Side-chain replacements in a nanobody against a Leptospira transporter

The target is a transporter from Leptospira, possibly a single domain of it. The site considered here is a group of strands and adjoining loops that mixes hydrophobic and charged side chains.

Target sequence: MNFKLRSFFILFAFSVFVASSIEPKNKTNSPPKVSGYELVSNPSAAFGKTIQISGTVSEILYKGNSIRFLVYFSGKPVALDSDSSSLISNVQVGSYVSVCGFYLKDRELKSNGVPTSMPFILVDSPDCR

Starting nanobody: ELQLVESGGGLVQAGGSLTVSCAASGFQISSYITGWSRQAPGKERELVAYIYRNGSPNYEDTVKGRFTISRDNAKNTLYLQMNSLKPEDTAMYYCARFFRSGSTFQYWGQGTQVTVSG

Predicted structure:
């Protein structure tokens, strides 16, 4: 895979996405997103795609200069890790979130104190915008 | 034009240390989540470390405690300091910028080879 720089700037008046391996439509519409339900049922199909996690926070694993928390889909936990100041300040157990990020791999983390392998999402958008 | 240029790779003995660098141009590295991935021969590329926009680092378990990611925003350069190197750390190391889009798109540089003998 050759990753010599491939970058396209969306014109302010109208955004255009052009990528060498994927050719999305030339417009500003949000791209298709993989849900938490799809992620837990078929992780290999979610790799490298934008993941949208919408759900209720079940557990906060830590909070400080970043936040890590869990949301469940079909009884399976998904971990989200973020540097968003709004998430760090506002998220608590029971909060509803709708965040976007990248699925890069599974990690072993504790879910209710039990070591559990789960999808790990690097959040880059706390509001999916 | 956006560019990521890795450098600093080389041959090092097991237990040794090496720092690789990534000079970025065309964007400010502090505005994106950036990191390092690696690919050993016959293996899939794996993320080893990343740094959040606020400077907070994160590491894969296999490198935690041995590797340190950092950046110099004034030089627009990302670093990976690798200590206690093992033969299994032998790989091409790639600098990456993460950017969410409709096509799950990441920028990678050309890579810098790190070879750990011994």
């Amino acid at each position: 895979m050759n990753f010599k720089l491939r970058s396209f700037f969306i014109l302010f008046a109208f955004s255009v996405f052009v990528a060498s391996s994927i050719e999305p439509k030339n417009k500003t519409n949000s791209p298709p997103k993989v849900s938490g339900y799809e992620l837990v049922s078929n992780p290999s199909a979610a790799f490298g795609k934008t993941i949208q996690i919408s759900g209720t926070v079940s557990e906060i694993l830590y909070k400080g200069n970043s936040i890590r928390f869990l949301v469940y889909f079909s009884g399976k936990p998904v971990a989200l890790d973020s540097d968003s100041s709004s998430l760090i300040s506002n998220v608590q157990v029971g909060s509803y979130v709708s965040v976007c990020g990248f699925y890069l791999k599974d990690r072993e983390l504790k879910s209710n104190g039990v070591p559990t392998s789960m999808p790990f999402i690097l959040v880059d958008s706390p509001d999916c915008r | 034009e956006l560019q990521l240029v890795e450098s600093g790779g080389g041959l090092v003995q097991a237990g040794g240390s090496l720092t690789v660098s990534c000079a970025a141009s065309g964007f400010q590295i502090s505005s994106y989540i950036t990191g390092w991935s690696r690919q050993a021969p016959g293996k899939e590329r794996e993320l080893v470390a990343y740094i959040y926009r606020n400077g907070s680092p994160n590491y894969e378990d296999t490198v935690k405690g041995r590797f340190t990611i950092s950046r110099d925003n004034a030089k627009n350069t990302l670093y990976l300091q690798m200590n206690s190197l093992k033969p299994e750390d032998t790989a091409m190391y790639y600098c990456a910028r993460f950017f969410r889009s409709g096509s799950t798109f990441q920028y990678w540089g050309q890579g810098t080879q790190v070879t750990v003998s011994g």

Numbering is sequential along each chain and follows no antibody scheme. All structures and effects come from a model that predicts and rates the interface, and none is confirmed by experiment. Each candidate is compared with its parent, the best design up to that point.

The first candidate has alanine in place of Arg100, a CDR3 residue that forms a salt bridge with target Asp124 and rests against Thr50, Cys100 and Arg129. The replacement is predicted to be neutral. Alanine touches target Val123 and Asp124, while binder Arg53 takes up a salt bridge to that aspartate, which may compensate.

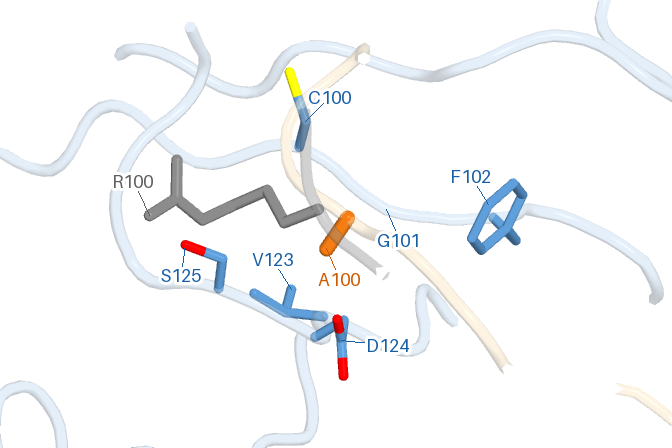
Alanine in place of Arg100 near target Val123 and Asp124, with the old side chain gray, the new one orange and target residues blue. The close-ups each come from a single predicted structure, whose polar contacts are dashed; only those that persist from model to model count as bonds in the text.

Tyrosine in place of Arg100 comes next, with proline in place of Thr104, a CDR3 contact of target Lys49. Computed binding holds level. The tyrosine lies against target Asp124 and Ser125, and the proline against Gly48 and Phe102, apparently an even exchange of contacts.

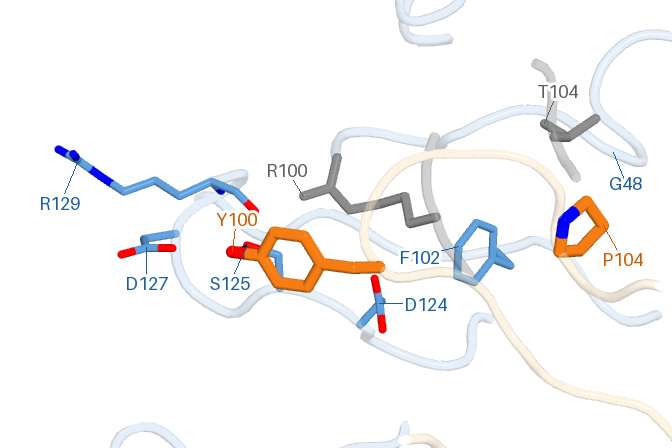
Tyrosine and proline in place of Arg100 and Thr104, with target Gly48, Phe102, Asp124 and Ser125.

Another candidate has asparagine in place of CDR1 Ile33, which touches target Leu122 and Asp124, and tyrosine in place of CDR3 Ser101, whose backbone hydrogen-bonds to target Thr50. It is predicted to bind about as well as the parent, which stays. The asparagine makes little contact, a loss perhaps offset by the tyrosine meeting target Asp124 and Arg129.

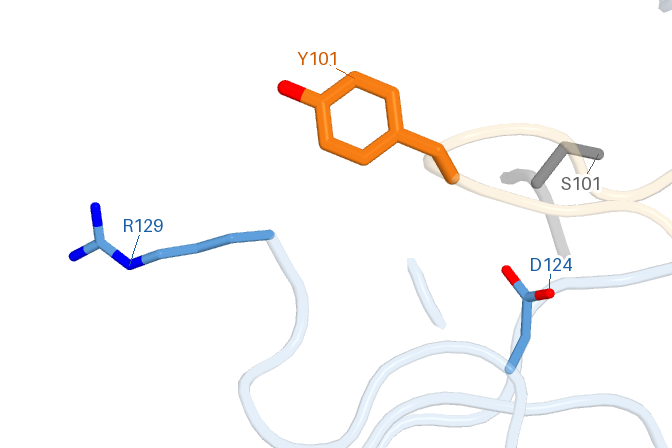
Tyrosine in place of Ser101, with target Asp124 and Arg129.

Arginine in place of Ser101 alters the same partner of target Thr50, this time alone. Computed binding goes up, and this candidate becomes the parent. The arginine lies against target Arg129, so charge pairing there does not explain the gain. The benefit may come from a shifted pose, in which binder Arg53 forms a salt bridge with target Asp124 and binder Arg100 leaves the like-charged target Lys33.

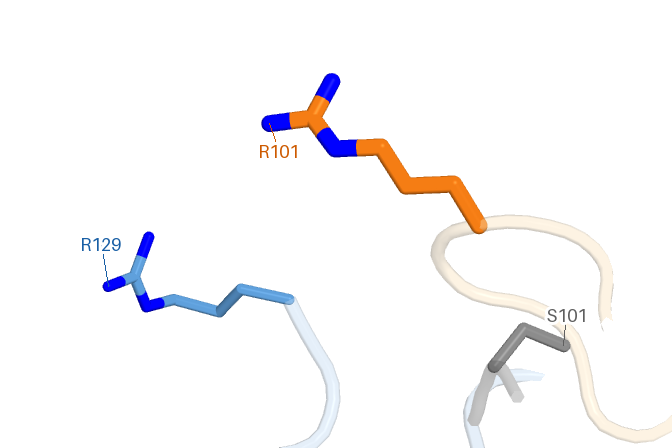
Arginine in place of Ser101, with target Arg129.

Glycine in place of CDR2 Asn58 is paired with aspartate in place of CDR3 Phe99. The asparagine hydrogen-bonds to target Arg107, and the phenylalanine covers a patch including target Phe102, Leu122 and Asp124. The pair is predicted to be deleterious. The nanobody sits differently, with glycine making no lasting contact and aspartate only grazing target Phe102. Lost hydrophobic cover is a plausible cause in this parent, though neither replacement is isolated.

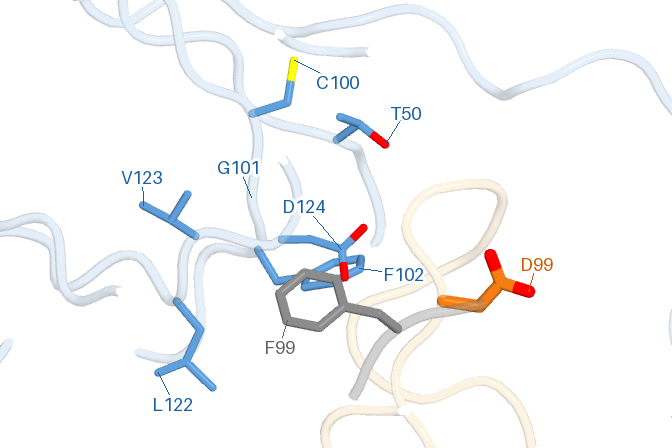
Aspartate in place of Phe99, with target Phe102, Leu122 and Asp124.

The next candidate carries alanine in place of CDR2 Ser56, which brushes target Asn65, and tyrosine in place of Arg100, now salt-bridged to target Glu23. By the model, it is less likely to bind. Neither new side chain settles on the target, so the salt bridge seems to be given up for nothing in this pose.

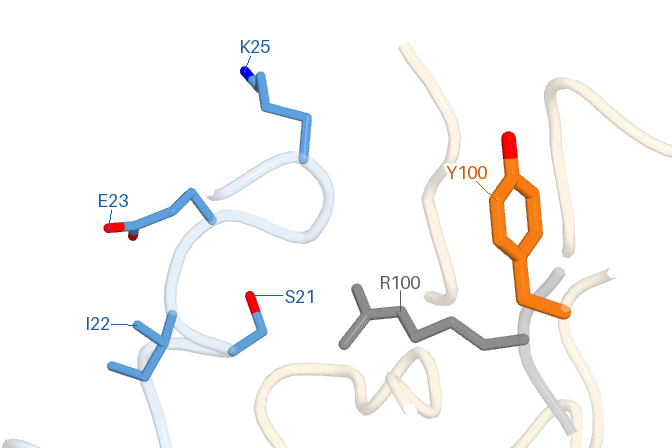
Tyrosine in place of Arg100, with target Glu23 and Lys25.

Leucine in place of CDR2 Tyr52 is also combined with tyrosine in place of Arg100. Binder Tyr52 hydrogen-bonds to target Asp81 and the Ser82 backbone and rests on Asp83 and Leu122. Computed binding falls steeply, and the model cannot place the nanobody reliably. Leucine may be a poor substitute for a flat ring here, although the second replacement could contribute.

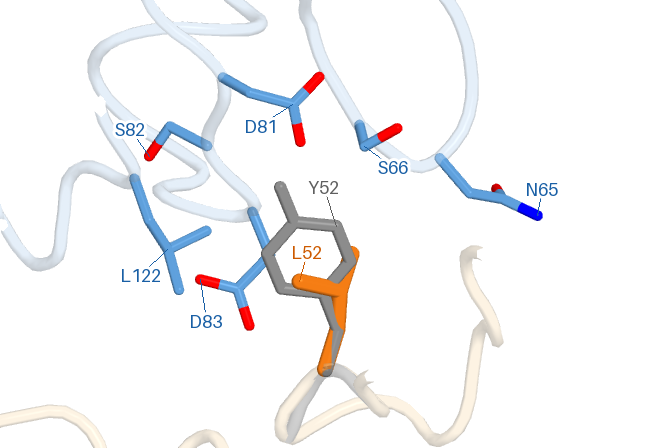
Leucine in place of Tyr52, laid onto the parent's pose, with target Asp81, Ser82, Asp83 and Leu122.

Arginine in place of CDR2 Tyr50 accompanies tyrosine in place of CDR3 Gly102. The original tyrosine hydrogen-bonds to target Asp81 and sits against Leu104, Phe120 and Leu122, while the glycine skims target Pro31 and its surroundings. This candidate is far inferior by the score and has no dependable pose. A charge on the hydrophobic patch could be responsible, as could added bulk in CDR3.

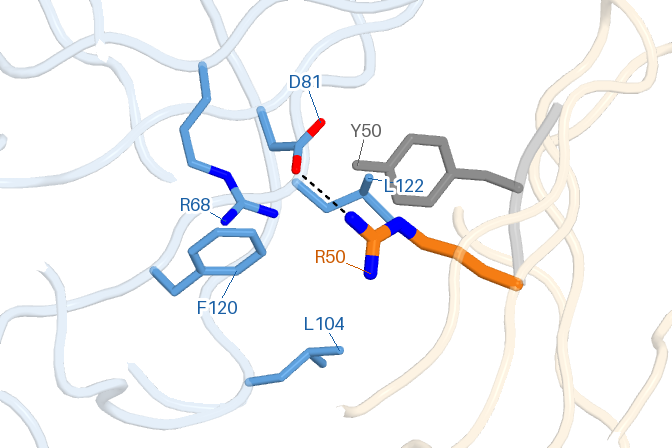
Arginine in place of Tyr50, with target Asp81, Leu104, Phe120 and Leu122.

Phenylalanine in place of Tyr52 removes only the hydroxyl that bonds to target Asp81 and Ser82. The candidate is predicted to bind worse. The ring keeps its neighbours, but those hydrogen bonds vanish and binder Arg53 loses its salt bridge to target Asp83. The hydroxyl probably helps to steady this parent's pose.

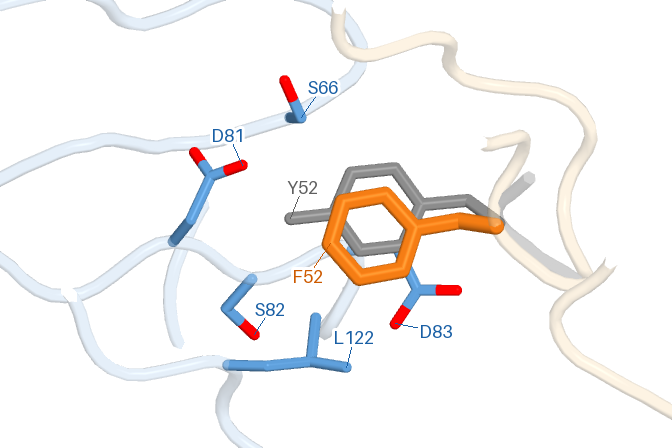
Phenylalanine in place of Tyr52, with target Asp81, Ser82, Asp83 and Leu122.

Arginine in place of Ile33 and asparagine in place of Tyr50 change two residues that both touch target Leu122. The combination is predicted to be strongly deleterious. No trustworthy pose emerges, but polar side chains presumably suit the surface around that leucine poorly.

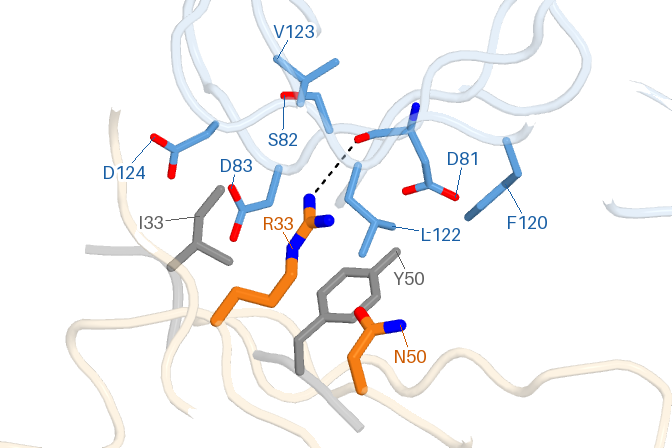
Arginine and asparagine in place of Ile33 and Tyr50, with target Asp81, Phe120 and Leu122.

Isoleucine in place of Tyr52, beside target Asp81, is joined by glutamine in place of CDR3 Phe105, which touches target Asn29. The model finds binding much less likely and leaves the pose uncertain. As with leucine, loss of the ring at position 52 is a reasonable but unisolated explanation.

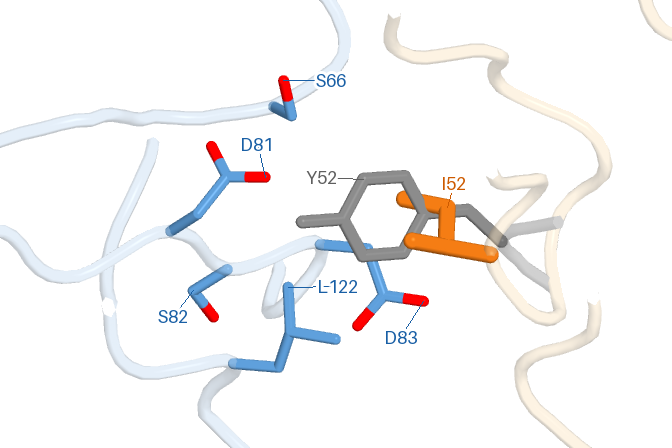
Isoleucine in place of Tyr52, with target Asp81, Ser82, Asp83 and Leu122.

Aspartate in place of Phe99 returns, now with proline in place of Phe105, removing one ring from around target Phe102 and another from Asn29. Computed binding rises, and both replacements pass into the parent. The aspartate makes little contact, while the proline rests on target Phe102 and its backbone hydrogen-bonds to Asn26. Proline may reshape CDR3 so that it covers some of the vacated surface, but the gain belongs to the pair.

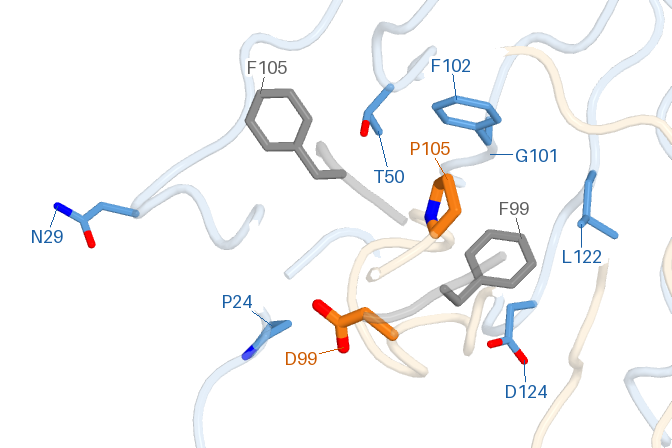
Aspartate and proline in place of Phe99 and Phe105, with target Asn29, Phe102 and Asp124.

Tryptophan in place of that Pro105 comes with glutamate in place of CDR3 Tyr107, whose backbone bonds to target Lys25 and Asn26. The candidate is predicted to bind far worse. Tryptophan reaches target Phe102 and Leu122, but glutamate only grazes Glu23. A changed loop shape, the lost backbone bonds or the meeting of two acids could each matter.

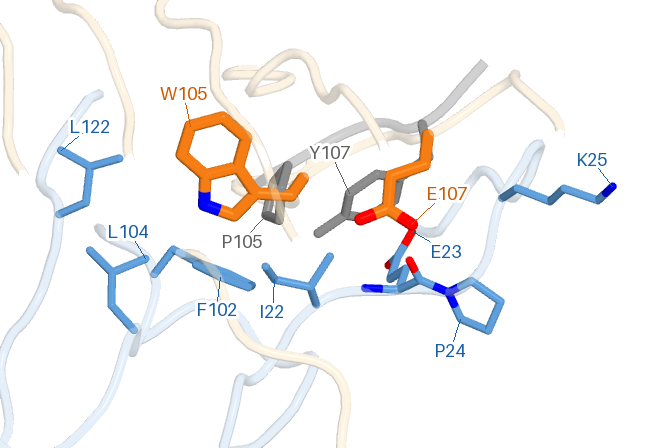
Tryptophan and glutamate in place of Pro105 and Tyr107, with target Glu23, Lys25, Phe102 and Leu122.

Phenylalanine in place of Tyr52 and tyrosine in place of Arg100 are now tried together. In this parent, Tyr52 still hydrogen-bonds to target Asp81 and Ser82, whereas Arg100 makes only a backbone bond to target Ser125. The pair is predicted to be beneficial and is carried forward. Phenylalanine preserves the ring contacts, and the new tyrosine spreads over target Thr50, Cys100, Asp124, Ser125 and Cys128. Since neither replacement brings a gain in earlier candidates, the remodelled CDR3 may be what lets them work.

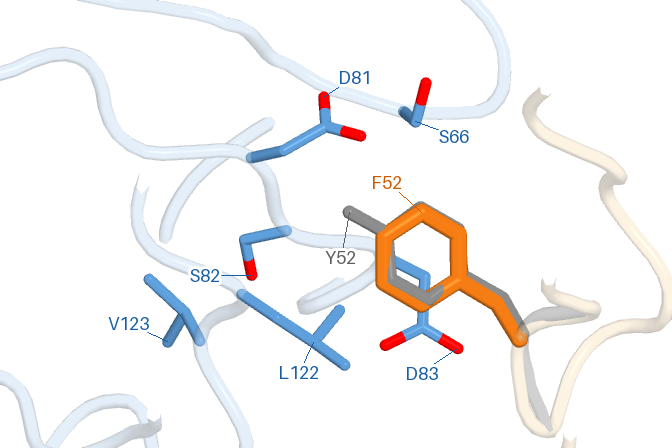
Phenylalanine in place of Tyr52, with target Ser66, Asp81, Asp83 and Leu122.

Alanine in place of Ser56, still at the edge of target Asn65, is paired with isoleucine in place of CDR3 Gln106, which touches target Phe102. Computed binding is essentially unchanged, and the parent stays. Alanine remains peripheral, and isoleucine adds a contact with target Gly48 that is apparently not enough to matter.

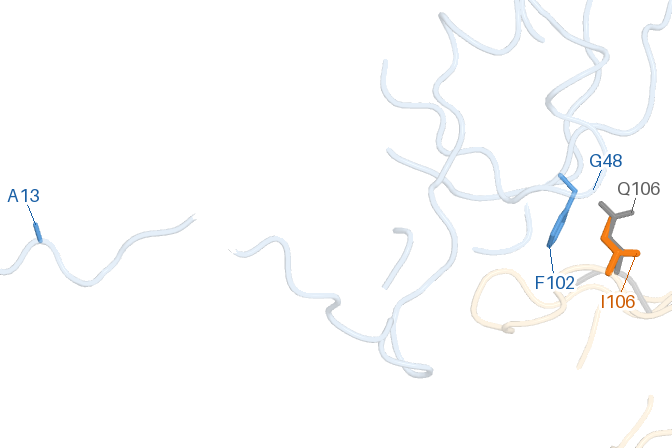
Isoleucine in place of Gln106, with target Gly48 and Phe102.

Isoleucine in place of Gln106 is then combined with glycine in place of Asn58, which here hydrogen-bonds to target Asp81 and Arg107. This candidate is superior by the score and is kept. Glycine has no stable contact, but the pose shifts and isoleucine reaches target Leu104 as well as Gly48 and Phe102. The smaller residue may let the nanobody settle further onto this patch, although neither replacement is tested alone.

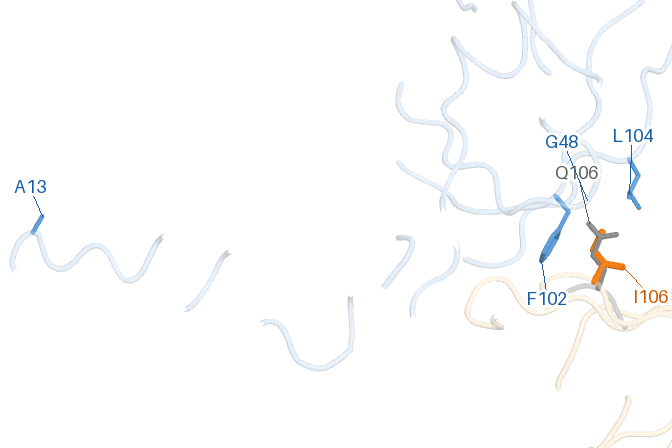
Isoleucine in place of Gln106, with target Gly48, Phe102 and Leu104.

That candidate is the best overall and is predicted to bind far better than the starting nanobody. It carries Phe52, Gly58, Asp99, Tyr100, Arg101, Pro105 and Ile106.

Final nanobody: ELQLVESGGGLVQAGGSLTVSCAASGFQISSYITGWSRQAPGKERELVAYIFRNGSPGYEDTVKGRFTISRDNAKNTLYLQMNSLKPEDTAMYYCARFDYRGSTPIYWGQGTQVTVSG

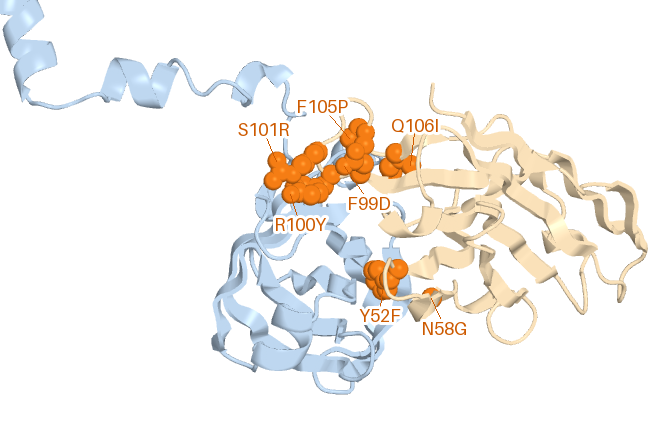
The final complex, with the target pale blue, the binder pale orange and side chains that differ from the start as orange spheres.

The predictions favor a binder that covers target Phe102, Leu104, Phe120 and Leu122 with nonpolar and aromatic side chains, here Leu47, Tyr50, Phe52, Phe98, Pro105 and Ile106. Position 52 appears to need an aromatic ring, with the value of its hydroxyl depending on context. Tyrosine suits binder position 100 when it can lie along target Cys100, Asp124 and Cys128, and arginine at 101 is the only replacement predicted to help on its own. Around this core, complementary charges pair binder Arg53 with target Asp124, binder Glu46 and Glu60 with target Lys105, and binder Asp61 with target Arg107.

The predictions disfavor arginine or asparagine at binder position 50, leucine or isoleucine at 52, and tryptophan at 105 together with glutamate at 107, though each warning rests on paired replacements. Binder Asp99 sits near the like-charged target Asp124 and, like Gly58, is favored only alongside Pro105, so neither should be copied without the CDR3 that accompanies it.